# Design review: a nanobody against a DUF1684 protein

The target was a DUF1684 domain-containing protein from a Saprospiraceae bacterium.

Target sequence: MNNSRSPLTADDLKYLDFFPMDETWKLQCTCQKISDAKPFEMPTYSGVTRTYLLYADAKCKYKDQNLTLQLYKNIHQPINPLYKNNLFLPFKDFTNNEGTYGGGRYINLLDTDIKNEKIEIDFNKSYNPWCAYSDGFNCPIPPRENHIEIEVNAGEKNFKGMYKKQGS

Starting nanobody, numbered sequentially along the chain: QVQLQESGGGLVQAGGSLRLSCKASGIILEEFAMTWYRQAPGKERELVALIDSNGVPLTVDSVKGRFTISRDNVQNTVYLEMNNLKPEDTAVYYCNARSEELFLNYWGQGTQVTVSS

Every structure and binding outcome here came from prediction, not measurement.

## The CDR loops at target Tyr83 and Trp130

The first variant was F32Y+D52L+N54F. Binder Phe32, in CDR1, had rested against target Tyr83, while Asp52 in CDR2 grazed target Arg5 and Ser6, and its neighbour Asn54 grazed Arg5. Against the target, these edits made for a much worse predicted binder, and the starting design was kept. No reliable pose emerged, so contacts could not explain the loss.

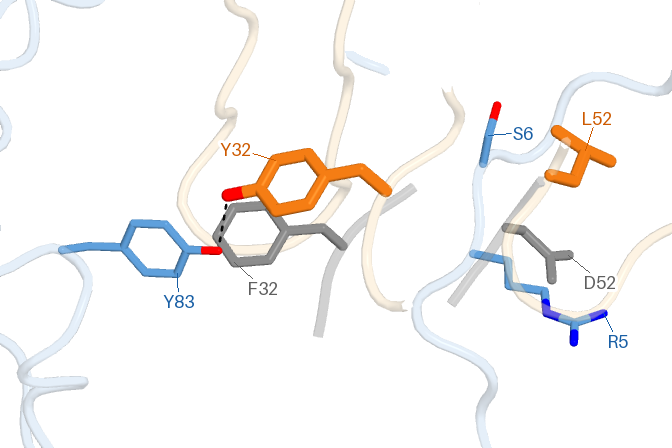
F32Y and D52L near target Arg5, Ser6 and Tyr83, with old side chains gray, new ones orange and target residues blue. Here and below, any dashes link polar atoms that lie close in one sampled model; the text goes by what most predictions agree on, which may be fewer bonds.

In E31L+D52T+L104I, binder Asp52 changed alongside Glu31 in CDR1, which had hydrogen-bonded to target Tyr83, and Leu104 in CDR3, which had lain against target Tyr83 and Asn86. Under these edits, predicted affinity moved sharply downward. Again the binder could not be placed with confidence, and no single edit could be blamed.

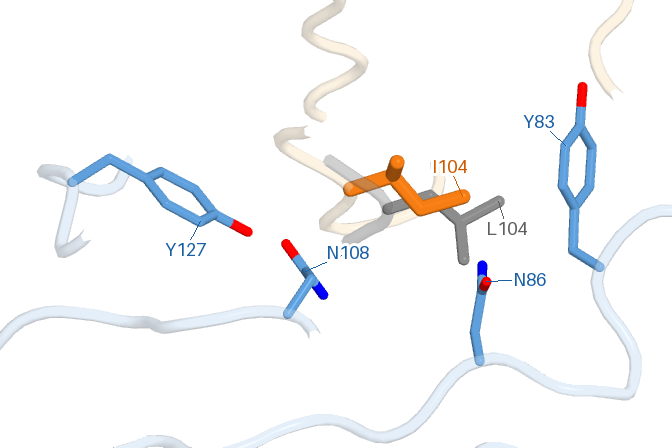
L104I among target Tyr83, Asn86, Asn108 and Tyr127.

E100L replaced a CDR3 glutamate that had packed against target Trp130 and hydrogen-bonded to its backbone. Compared with the starting design, this variant showed a loss of predicted affinity and was dropped. Leucine touched target Ser6, Trp130 and Tyr133 and bonded to Trp130 through its own backbone. Elsewhere, contacts shifted, with binder Leu58 leaving target Thr9 and binder Phe103 leaving target Cys139, which may have outweighed the new packing.

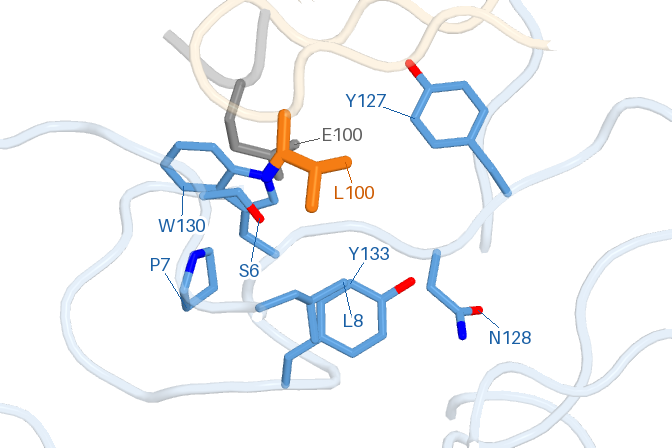
E100L beside target Ser6, Trp130 and Tyr133.

## CDR2 and the target's N-terminal segment

N54D put a negative charge where the binder's asparagine had only skimmed target Arg5. Relative to the starting design, it made the modelled interaction much stronger, giving a new best design so far. Asp54 formed a salt bridge with Arg5, while binder Asp52 settled against that arginine and bonded to the backbone of target Ser6. Binder Glu31 also gained a backbone hydrogen bond to target Ser4. Aspartate and asparagine are nearly the same size, so charge pairing was the likely cause.

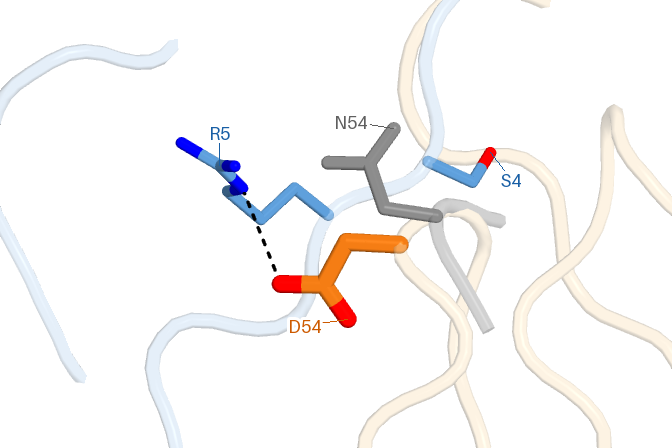
N54D beside target Ser4 and Arg5.

## Across the binding face, from target Ser6 to Trp130

F32S+L50Y+S99R altered all three CDRs. Binder Phe32 had contacted target Tyr83, Leu50 had met target Ser6, and Ser99 had hydrogen-bonded to target Asn2. With these edits, the binder was predicted to hold the target far less firmly than the N54D design. Tyr50 reached target Ser6 and Leu13, and Arg99 bonded to Tyr83, but Ser32 found no stable partner. Lost aromatic packing may have contributed, though the edits were not separated.

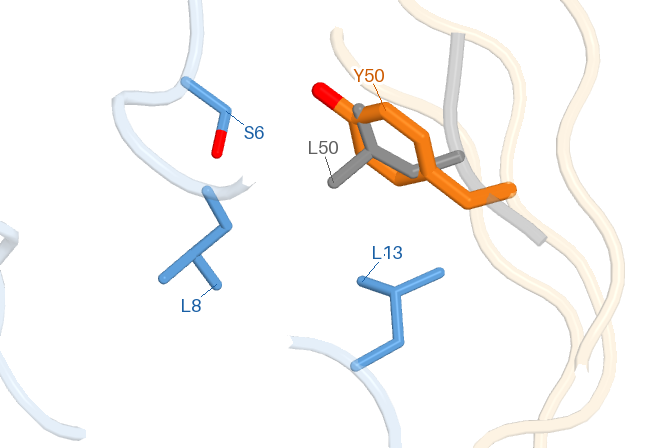
L50Y near target Ser6, Leu8 and Leu13.

I28M+N105R replaced CDR1 Ile28, which had touched target Leu82 and made a backbone hydrogen bond to Tyr83, and CDR3 Asn105, which had lain against target Asn108 and Tyr127. The pair made for a much worse binder in the prediction. Arg105 kept both partners, whereas Met28 only brushed its two. Flexible methionine may have seated CDR1 less well than branched isoleucine, although a cost from arginine could not be excluded.

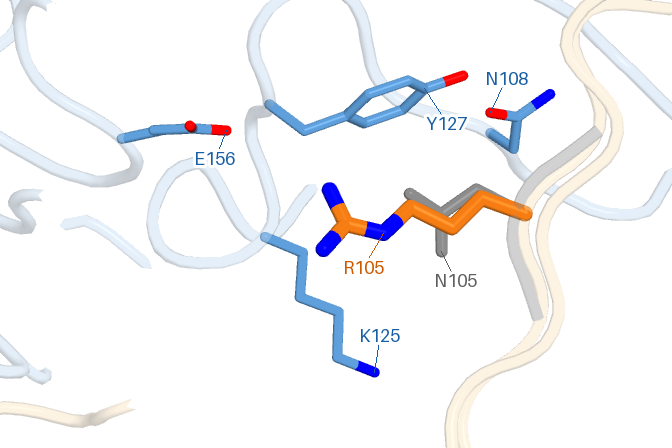
N105R among target Asn108, Lys125, Tyr127 and Glu156.

A33V+E100L+N105H changed binder Ala33, a CDR1 contact of target Trp130; Glu100, which had met target Pro129 and Trp130; and Asn105, beside target Asn108 and Tyr127. Under these edits, computed affinity moved upward, and all three were carried forward with N54D. Val33 stayed on Trp130, Leu100 lay between Trp130 and target Ser4, Arg5 and Ser6, and His105 kept Tyr127 while making a backbone hydrogen bond to Asn108. More nonpolar surface around the tryptophan plausibly helped. Since E100L alone had been unfavorable, it either depended on its surroundings, which now included Asp54, or was offset by the other two edits.

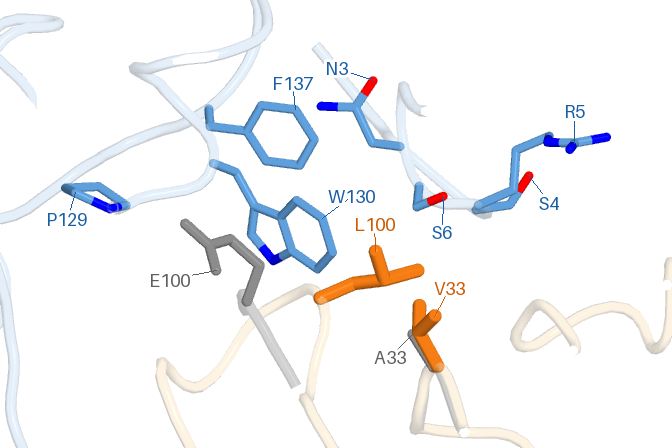
E100L and A33V near target Ser4, Arg5, Ser6, Pro129 and Trp130.

## CDR2 from target Ser4 to Ala10

D52T+L58N edited two CDR2 residues. Asp52 by now had a salt bridge to target Arg5 and hydrogen bonds to the side chain and backbone of Ser6, while binder Leu58 sat on target Thr9 and Ala10. Compared with the best design so far, the variant showed a large loss of predicted affinity. Asn58 kept its partners and added a bond to the Ala10 backbone, but Thr52 merely touched Ser6. Loss of the carboxylate's polar network seemed the likelier cause.

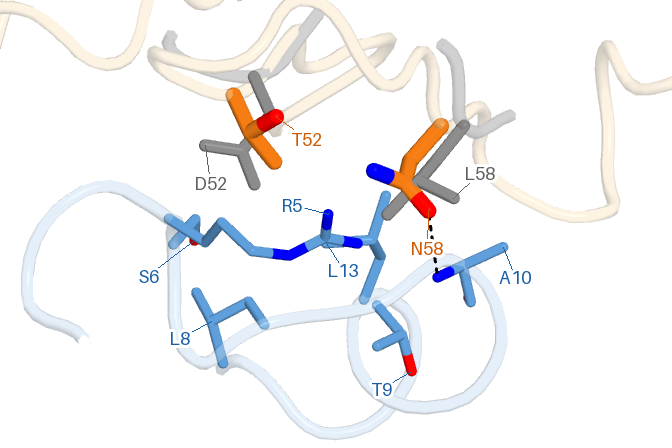
L58N and D52T along target Arg5, Ser6, Thr9 and Ala10.

V56Y enlarged a CDR2 valine that had hardly reached target Arg5. It made the modelled interaction neither appreciably stronger nor weaker, and was not kept. The tyrosine ring did lie against Arg5, but that extra contact apparently added little.

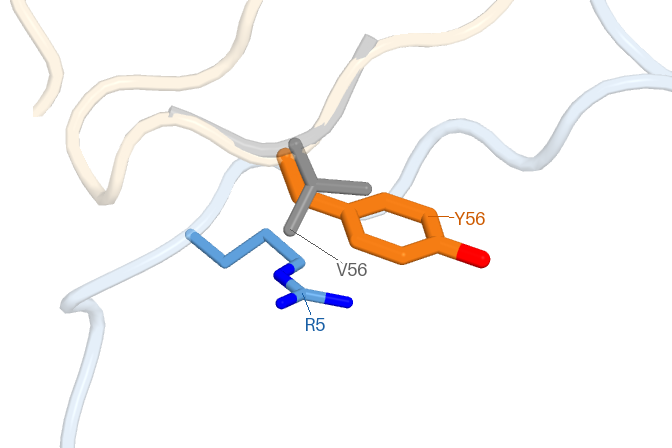
V56Y beside target Arg5.

D54N restored the binder's original asparagine where aspartate had formed a salt bridge with target Arg5. With it, the binder was expected to hold the target less firmly, so Asp54 stayed. Asn54 only grazed target Ser4 and Arg5, and binder Asp52 lost both hydrogen bonds to target Ser6. This reversal supported the inference that the charge at position 54 also steadied neighbouring contacts.

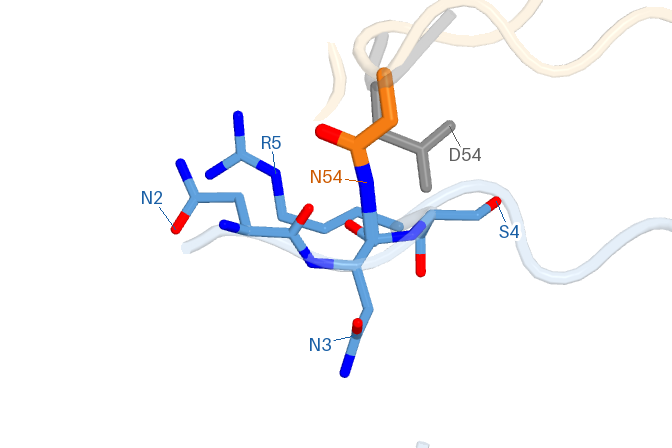
D54N near target Asn2, Asn3, Ser4 and Arg5.

## CDR3 and its neighbours between target Arg5 and Tyr83

S99K replaced a small CDR3 residue whose backbone had hydrogen-bonded to target Trp130. Against the target, it made for a much worse predicted binder. Lys99 bonded to target Ser4 and touched Tyr83, but the Trp130 bond disappeared, as did the packing of binder Asp52 against target Arg5. A long, positive side chain probably disturbed this region, consistent with the earlier variant containing S99R.

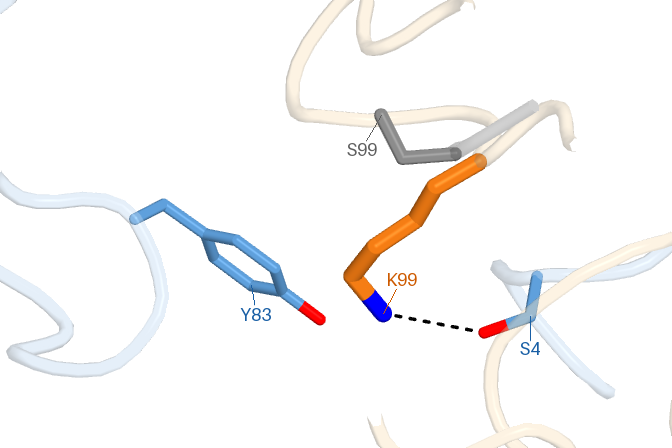
S99K with target Ser4 and Tyr83.

F32M+D52W+L104A changed two binder contacts of target Tyr83, Phe32 and Leu104, along with Asp52, the partner of target Arg5 and Ser6. Predicted affinity moved steeply downward. Met32 and Ala104 made only glancing contacts. Trp52 lay along target Ser6, Pro7 and Leu8 without the old polar bonds, and binder Asp54 lost its salt bridge too. Thinner packing at Tyr83 and lost charge pairing at Arg5 could both have contributed.

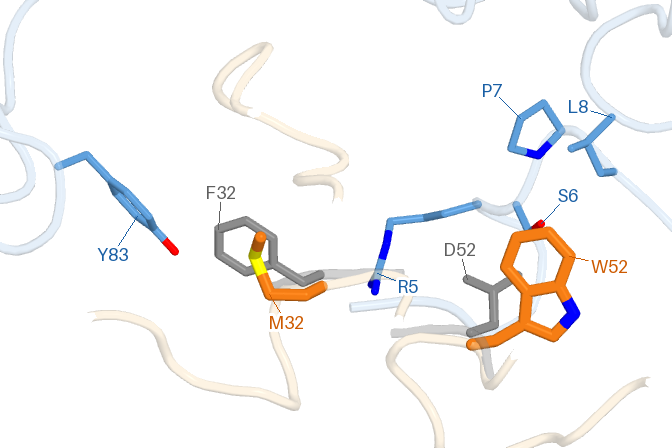
D52W and F32M near target Arg5, Ser6, Pro7, Leu8 and Tyr83.

S53T+L102Y replaced CDR2 Ser53, which had bonded to the backbone of target Ser4, and CDR3 Leu102, which had leaned on target Tyr83. Compared with the best design so far, this variant showed a gain in predicted affinity, and both edits were carried forward. Thr53 and Tyr102 kept the same partners, so the contacts did not explain the gain. Ring-to-ring packing or a stiffer, branched residue in CDR2 were possibilities, but neither edit was tried alone.

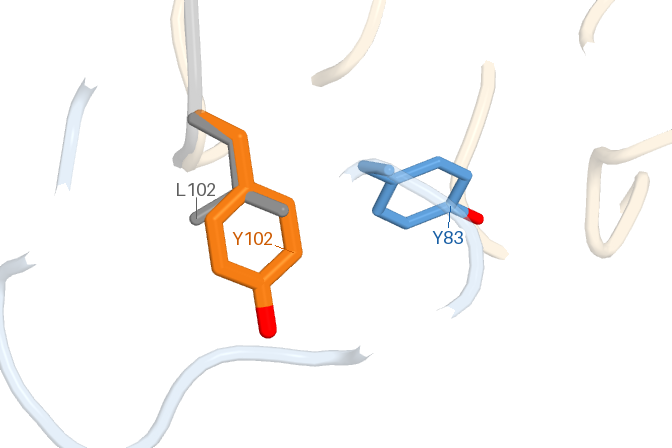
L102Y beside target Tyr83.

I27L+L100W changed CDR1 Ile27, another contact of target Tyr83, and binder Leu100, which had nestled among target Asn3 to Ser6, Trp130 and Phe137. The pair made the modelled interaction much weaker. Leu27 still met Tyr83, but Trp100 retained only Asn3, Trp130 and Phe137. Binder Asp52 lost its salt bridge and Ser99 its bond to Trp130, suggesting that the bulky indole displaced the target's N-terminal segment.

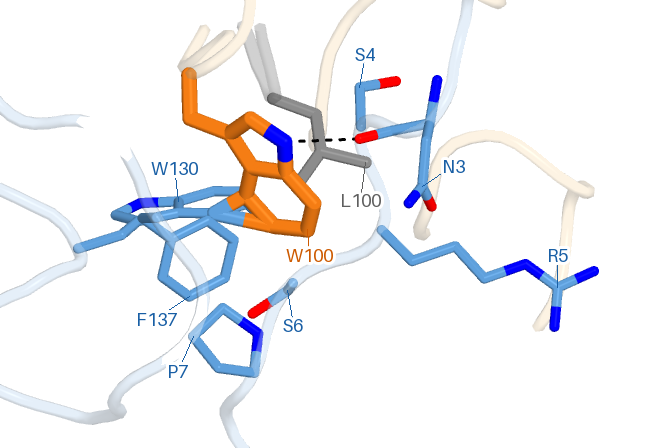
L100W among target Asn3, Arg5, Ser6, Trp130 and Phe137.

D52Y+L100W combined the same replacement of Leu100 with an edit to binder Asp52, which had bonded to target Arg5 and Ser6. With these edits, the binder held the target far less firmly in the prediction. Tyr52 bonded instead to the backbone of target Leu8. Trp100 touched target Arg5, Ser6, Pro7 and Trp130, while binder Val33, Arg98 and Ser99 lost contacts with Trp130. Crowding again seemed likely, although neither large ring was tested alone.

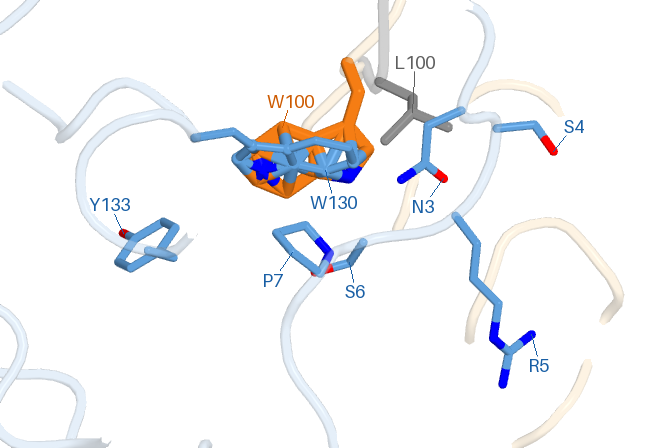
L100W among target Arg5, Ser6, Pro7, Trp130 and Tyr133.

## CDR1 and CDR3 from target Tyr83 to Pro140

F32N+S99D+F103Y changed binder Phe32, on target Tyr83; Ser99, bonded to target Trp130; and Phe103, whose ring had sat among target Phe88, Tyr106 and Asn138 to Pro140. These edits made for a worse predicted binder and were not kept. Asp99 preserved the backbone bond, and Tyr103 left Phe88 but added hydrogen bonds to the backbone of target Asn138 and Cys139. Asn32 scarcely reached Tyr83, and binder Ile27, Ile28 and Glu31 lost their contacts with it. Loosening CDR1 probably outweighed the new bonds.

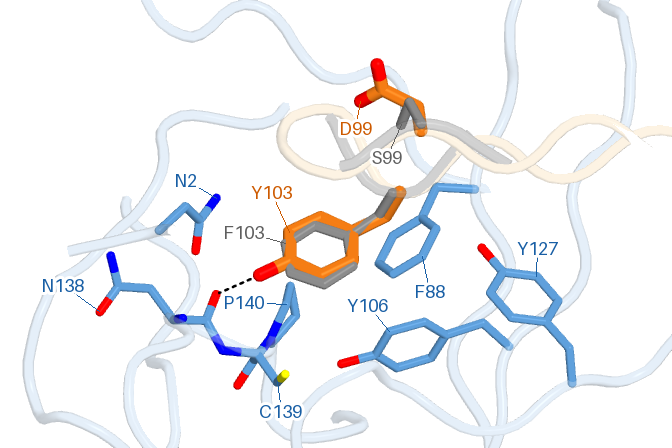
F103Y and S99D with target Asn2, Phe88, Tyr106, Asn138, Cys139 and Pro140.

## The whole interface

The best design overall carried A33V+S53T+N54D+E100L+L102Y+N105H. It was predicted to bind far better than the starting nanobody, with a confidently modelled interface.

Final sequence: QVQLQESGGGLVQAGGSLRLSCKASGIILEEFVMTWYRQAPGKERELVALIDTDGVPLTVDSVKGRFTISRDNVQNTVYLEMNNLKPEDTAVYYCNARSLEYFLHYWGQGTQVTVSS

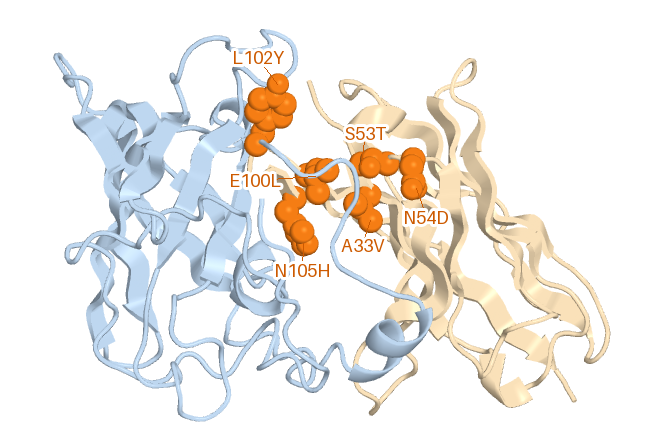
The final complex, with the target pale blue, the binder pale orange and side chains that differ from the start as orange spheres.

The predictions favored short acidic side chains at binder positions 52 and 54, facing target Arg5 and Ser6. The evidence was cleanest for Asp54, which was tested alone in both directions. Every replacement of Asp52 fared much worse, though always alongside other edits.

Around target Tyr83, the favored binder offered nonpolar and aromatic packing from Ile27, Phe32, Tyr102 and Leu104, with hydrogen bonds from Glu31 and the Ile28 backbone. No variant that replaced Phe32 improved. At target Trp130, the predictions favored binder Val33 and Leu100 in combination with His105, and a small Ser99. Binder Phe103 filled the neighbouring aromatic site, and its backbone and that of His105 bonded to target Asn108.

The predictions argued against long, positive side chains at binder position 99 and, on the evidence of combined edits, against tryptophan at 100, bulky rings at 52 and thinner packing around target Tyr83. New contacts generally did not compensate for disturbing those already made with target Arg5, Tyr83 and Trp130.